# Side-chain edits in an antibody Fv modelled against a Crinkler effector domain protein

Target, a Crinkler effector protein N-terminal domain-containing protein from Glomeraceae: MSTVGMPIRLWCLVRGCSSAFKVVIGDGNDIDDLKEAISNKLPNDVKAIQLVLWRVNIDQSQIKATSIDDILNDEDKLEISGLTIGEAFPSIEGNNVRVIVEVPVFAEQPSASGK

Starting antibody Fv: VH: QVQLQQSDAELVKPGASVKISCKASGYTFTVFDIHWVKQKPEQGLEWIGYINPNDGDTKYNEKFKGKATLTADKSSSTAYMQLNSLTSEDSAVYFCKMYPFDYWGQGTTLTVSS VL: DIVMTQSQKFMSTSLGNRVSVTCKASQNVHKNLAWFQQKPGQSPKTLIYSASIRLSGVPDRFTGSGSGTDFTLTINNVQSEDLAEYFCQQDLRQQFTFGGGTKLEIK

Residues are numbered sequentially along each chain, not by an antibody scheme. All structures and outcomes here were computed, and none was measured.

The starting site lay mostly on target loops. The heavy chain covered target V14, G16 to S19, F21 and the region around P43, and formed a salt bridge with target K64. The light chain met target G16 and C17, and both chains reached the hydrophobic stretch from target V103 to F106.

## 1. Heavy-chain Y103V

Heavy-chain Y103, in CDR-H3, rested against target P43 and hydrogen-bonded to target D45. Replacing it with valine was predicted to impair binding severely, and the starting design was kept.

The variant could not be placed reliably on the target. A short, branched side chain with no polar group may suit this position poorly, although the lost hydrogen bond was not necessarily the cause.

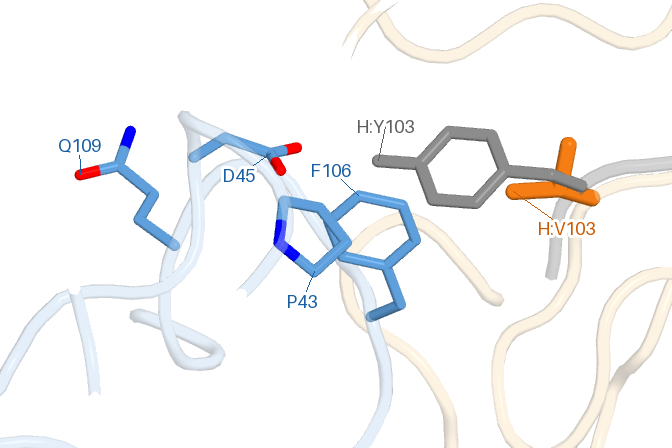
Heavy-chain Y103V near target P43 and D45, with the old side chain in gray, the new one in orange and target residues in blue. Each close-up shows one of several predicted models, with close polar atoms joined by dashes; the text follows the consensus of the predictions, so the two can differ.

## 2. Heavy-chain Y50S and light-chain S56N

This variant put serine at heavy-chain Y50, which grazed target S18 and K64, and asparagine at light-chain S56, which grazed target A107 and E108. Predicted affinity fell sharply, so neither edit was retained.

The modelled complex was too uncertain to show new contacts. Losing the tyrosine ring may have removed support for CDR-H2, but the effects of the two edits could not be separated.

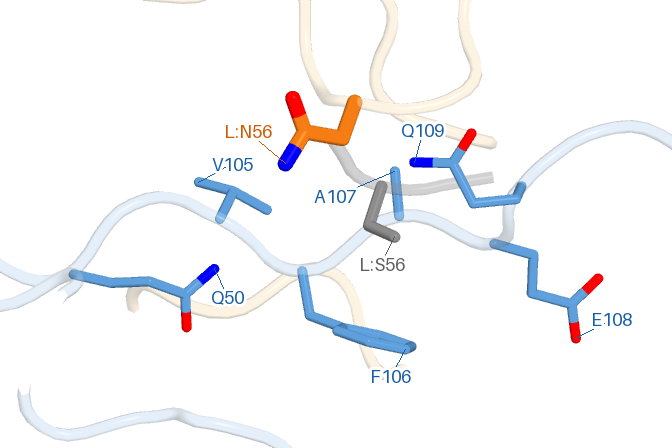
Light-chain S56N beside target V105 to Q109.

## 3. Heavy-chain D102W and light-chain R93Y

Tryptophan replaced heavy-chain D102, which lightly touched target F106, and tyrosine replaced light-chain R93, which had no consistent target partner. The variant was predicted to bind worse and was dropped.

No dependable binding arrangement emerged. Each edit exchanged a charge for a bulky ring, and either could have disturbed its loop.

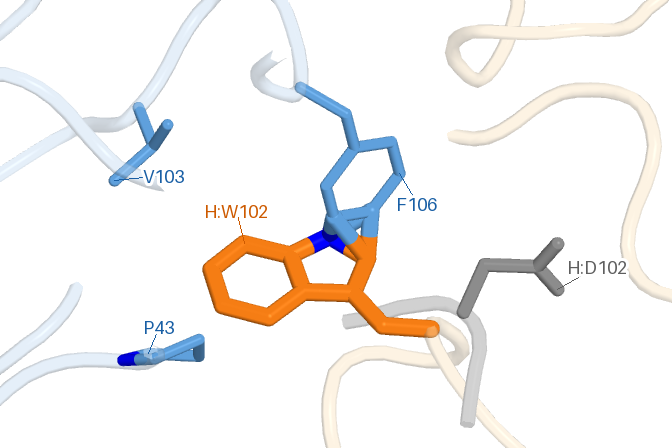
Heavy-chain D102W with target P43, V103 and F106.

## 4. Heavy-chain T58G and F101L, light-chain L92Y

Heavy-chain F101, which lay against target P43, V46, V103 and F106, became leucine. Heavy-chain T58, in marginal contact with target K64, became glycine, and light-chain L92, with no stable contact, became tyrosine. Predicted binding was improved, making this the best design so far.

The leucine kept target P43 and V103, the glycine made no lasting contact, and the tyrosine hydrogen-bonded to target D70. Contacts along target G16 to S19 also shifted, with both gains and losses. A hydroxyl reaching an acidic helix residue plausibly helped, but no edit could be credited alone.

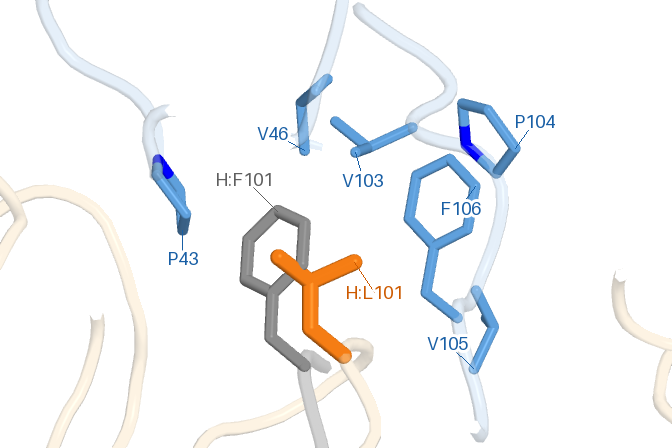
Heavy-chain F101L among target P43, V46, V103 and F106.

## 5. Heavy-chain D33S, P100I and L101F

Heavy-chain D33 touched target C17 and hydrogen-bonded to the backbone and side chain of target S18. Heavy-chain P100 contacted target V14, while heavy-chain L101 met target P43 and V103. With serine, isoleucine and phenylalanine in their respective places, predicted binding was greatly reduced, and the edits were discarded.

The antibody's position on the target became uncertain. Phenylalanine had been accommodated in the starting design, so the loss of the aspartate or the rigid proline seemed the likelier cause.

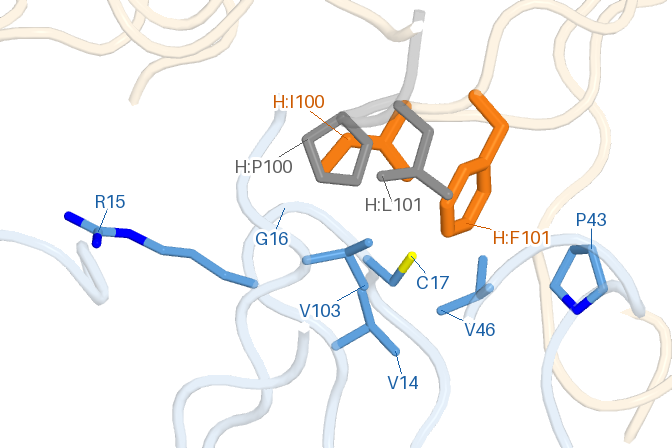
Heavy-chain L101F and P100I near target V14, P43, V46 and V103.

## 6. Light-chain L55A

Light-chain L55, in CDR-L2, sat against target V105, F106 and A107. Trimming it to alanine was predicted to improve binding, and the edit was carried forward.

Alanine still contacted target V105 and A107, and neighbouring light-chain S56 gained backbone-to-backbone hydrogen bonds with both. The smaller side chain probably let the two main chains approach closely enough to pair.

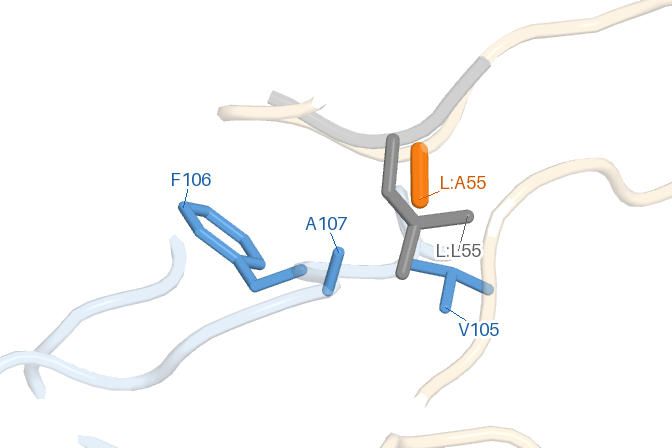
Light-chain L55A beside target V105, F106 and A107.

## 7. Light-chain Q94L

Leucine replaced light-chain Q94, a CDR-L3 residue that by now only brushed target G16, C17, S18 and K64. Predicted binding was essentially unchanged, and glutamine stayed.

The leucine fitted more closely against the same residues. This surface is rich in backbone and polar groups, so covering it with hydrocarbon may have offered little benefit.

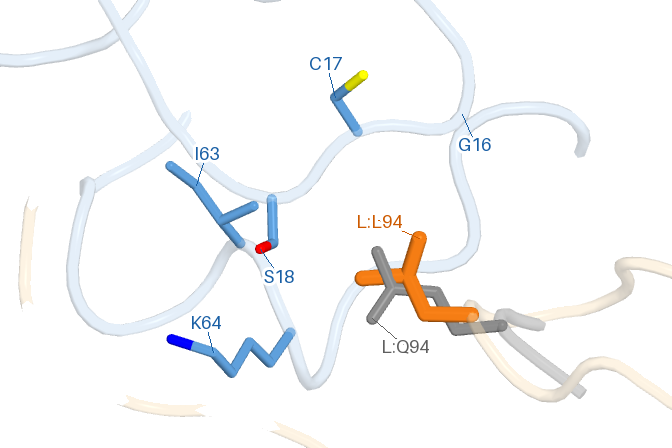
Light-chain Q94L with target G16, C17, S18 and K64.

## 8. Heavy-chain T28N

Heavy-chain T28, in CDR-H1, leaned on target K41 and hydrogen-bonded to its backbone. With asparagine there, predicted affinity rose, and the variant became the best design so far.

The asparagine made only faint contact with target K41, so the contacts did not explain the gain.

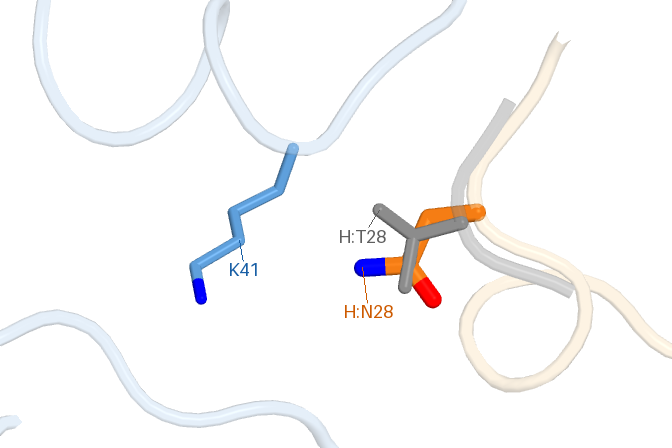
Heavy-chain T28N next to target K41.

## 9. Heavy-chain D57G

Heavy-chain D57, the CDR-H2 residue salt-bridged to target K64, was changed to glycine. The variant was predicted to bind about equally well and was not adopted.

Glycine scarcely reached the lysine, and heavy-chain Y27 lost contact with target P43. The salt bridge apparently contributed little, as is common when water competes for both charges.

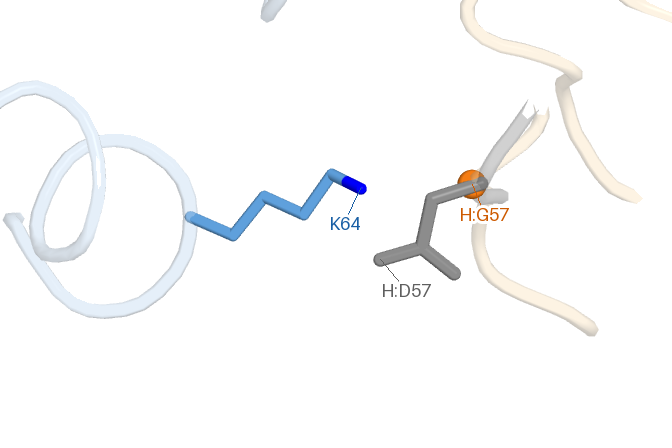
Heavy-chain D57G next to target K64.

## 10. Heavy-chain P100V, light-chain R93K and F96V

Valine replaced both heavy-chain P100, which rested on target V14, and light-chain F96, which skimmed target G16. Lysine replaced light-chain R93, which by this stage contacted target S67 and formed a salt bridge with target D70. Together the edits were predicted to impair binding, and none was kept.

Heavy-chain V100 touched target V14 and its surroundings only loosely, and light-chain V96 had no persistent partner. The lysine kept target S67 but lost the salt bridge. Proline's rigidity or arginine's longer reach may have mattered, although neither was tested alone.

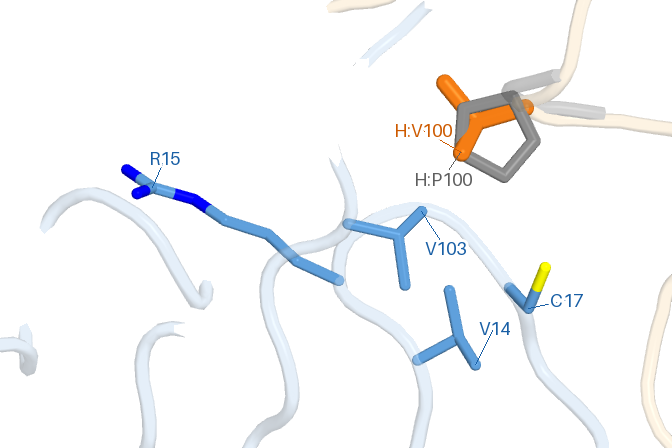
Heavy-chain P100V with target V14, R15, C17 and V103.

## 11. Light-chain A55L

Light-chain A55, then in contact with target V105, was returned to leucine. Predicted affinity fell, so alanine remained.

The leucine only grazed target V105 to A107. Light-chain Y49 gained contact with target P104, but hydrogen bonds were lost between light-chain S56 and target A107 and between light-chain N32 and target D69. As in variant 6, bulk here appeared to hinder backbone pairing.

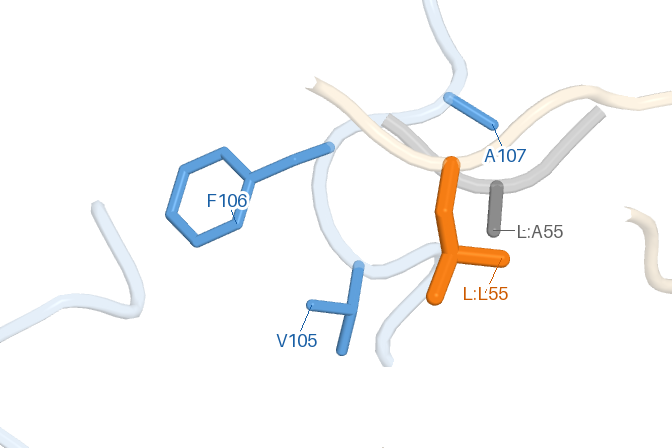
Light-chain A55L beside target V105, F106 and A107.

## 12. Heavy-chain D33S

Heavy-chain D33, in CDR-H1, lay against target C17 and S18 and hydrogen-bonded to the latter's backbone and side chain. Changing it alone to serine gave a variant predicted to bind far worse, and aspartate was retained.

Serine lost those bonds and made only glancing contact with target G16 and C17. Heavy-chain Y50 and N52 also lost packing on target S18 and S19, respectively, and gains elsewhere did not compensate. The carboxylate probably anchored this target loop in a way the shorter hydroxyl group could not, which may also account for variant 5.

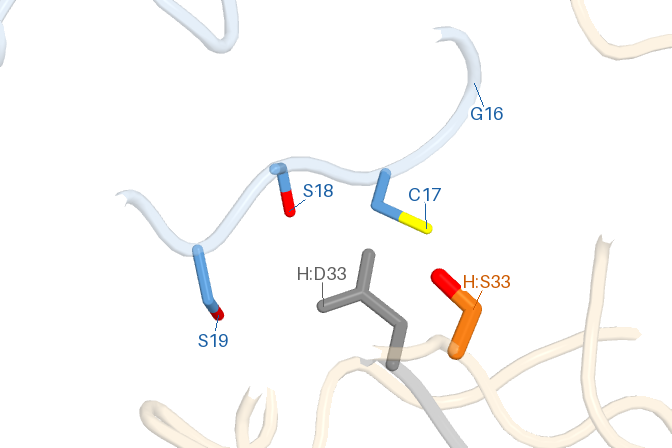
Heavy-chain D33S alongside target G16 to S19.

## 13. Heavy-chain D102N and Y103Q

Heavy-chain D102, loosely touching target V105 to E108, became asparagine, and heavy-chain Y103, hydrogen-bonded to target D45, became glutamine. Predicted binding was about the same, and the best design so far stood.

The asparagine hydrogen-bonded to the backbone of target F106 and A107, while the glutamine gave up target D45 and lay against target Q109. These gains may have offset the loss. Tyrosine was therefore replaceable in this setting, suggesting that variant 1 suffered from valine itself or from a lack of compensation.

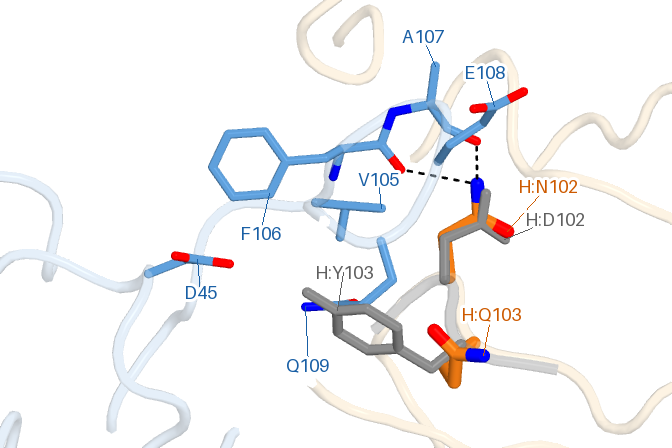
Heavy-chain D102N and Y103Q with target D45, F106, A107 and Q109.

## 14. Heavy-chain Y50W, light-chain N32S and Y92D

Tryptophan replaced heavy-chain Y50, which lay against target S18 and K64. Light-chain N32 and Y92, which touched and hydrogen-bonded to target D69 and D70 respectively, became serine and aspartate. Predicted binding was reduced, and the variant was set aside.

The tryptophan kept both partners, and the serine still bonded to target D69. The aspartate, however, lost target D70 and brought a negative charge close to target D69. Repulsion was the most plausible explanation, though the other edits may have contributed.

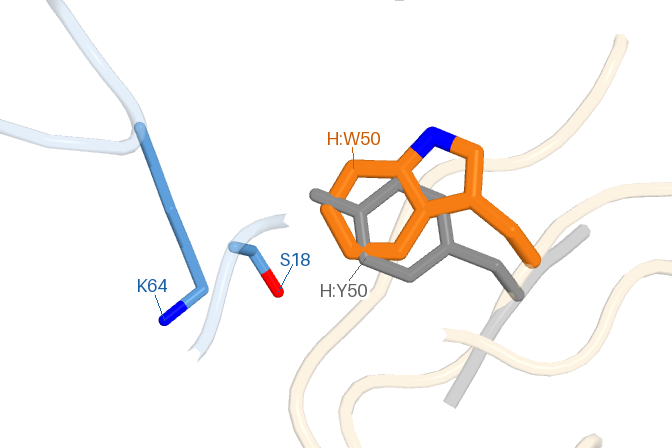
Heavy-chain Y50W with target S18 and K64.

## 15. Light-chain H30R and S56I

Light-chain H30, in CDR-L1, hardly reached target D70 and was changed to arginine. Light-chain S56, which contacted target F106 and paired with the backbone of target V105 and A107, became isoleucine. The variant was predicted to bind better, and both edits were kept.

Arginine formed a salt bridge with target D70, while isoleucine preserved the serine's contacts. Target P43 gained heavy-chain M98 as a partner and lost heavy-chain Y27. A positive charge beside the acidic helix probably helped, though isoleucine may also have suited the neighbouring phenylalanine ring.

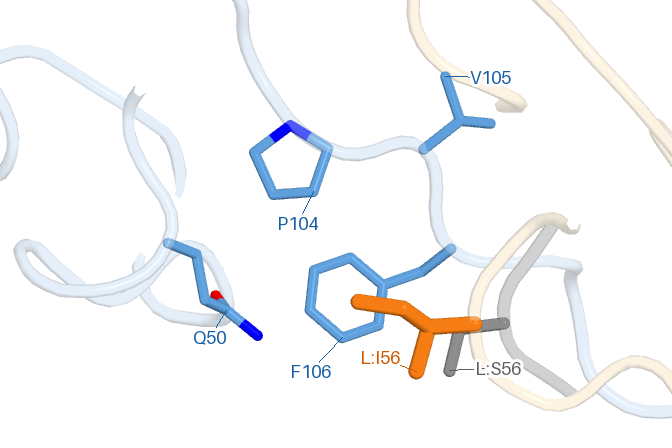
Light-chain S56I near target Q50, P104, V105 and F106.

## The resulting design

Variant 15 was the best design overall: VH: QVQLQQSDAELVKPGASVKISCKASGYNFTVFDIHWVKQKPEQGLEWIGYINPNDGDGKYNEKFKGKATLTADKSSSTAYMQLNSLTSEDSAVYFCKMYPLDYWGQGTTLTVSS VL: DIVMTQSQKFMSTSLGNRVSVTCKASQNVRKNLAWFQQKPGQSPKTLIYSASIRAIGVPDRFTGSGSGTDFTLTINNVQSEDLAEYFCQQDYRQQFTFGGGTKLEIK

It carried heavy-chain T28N, T58G and F101L, and light-chain H30R, L55A, S56I and L92Y. It was predicted to bind far better than the starting design, and its interface was modelled with confidence. In this complex, heavy-chain N28 hydrogen-bonded to the backbone of target K41, a bond not seen when the edit was introduced.

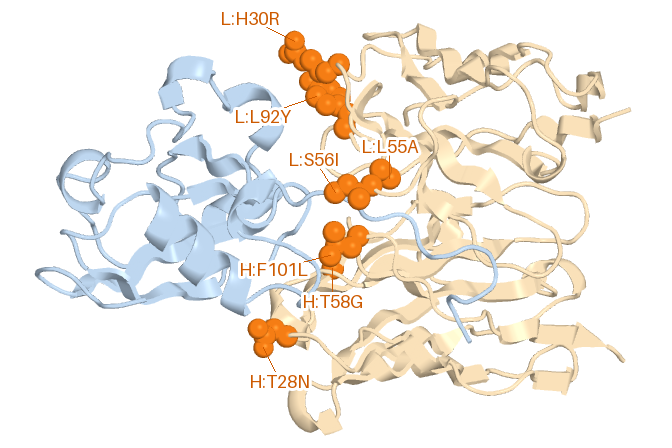
The whole final complex, with the target in pale blue, the antibody in pale orange and side chains that differ from the start as orange spheres.

## What the predictions favored

At the target loop around S18, the predictions favored aspartate at heavy-chain position 33, the clearest side-chain preference seen, with heavy-chain N52 bonding alongside it. The hydrophobic surface formed by target V14, L42, P43 and V103 was covered by nonpolar heavy-chain F32, P100 and L101. Beside target K41, asparagine was preferred to threonine at heavy-chain position 28.

Along target V105 to A107, the favored arrangement was a small side chain at light-chain position 55, with the backbone of position 56 bonded to the target's. At the acidic pair of target D69 and D70, it was hydrogen-bond donors and positive charges: light-chain R30, N32, Y92 and R93. The evidence for that group came from combined edits.

The predictions argued most directly against serine at heavy-chain position 33, valine at heavy-chain position 103 and leucine at light-chain position 55. With less certainty, they disfavored a negative charge near target D69, tryptophan at heavy-chain position 102, and loss of the ring at heavy-chain Y50 or P100. Closer nonpolar packing at light-chain position 94 and the salt bridge from heavy-chain D57 made little difference to predicted binding.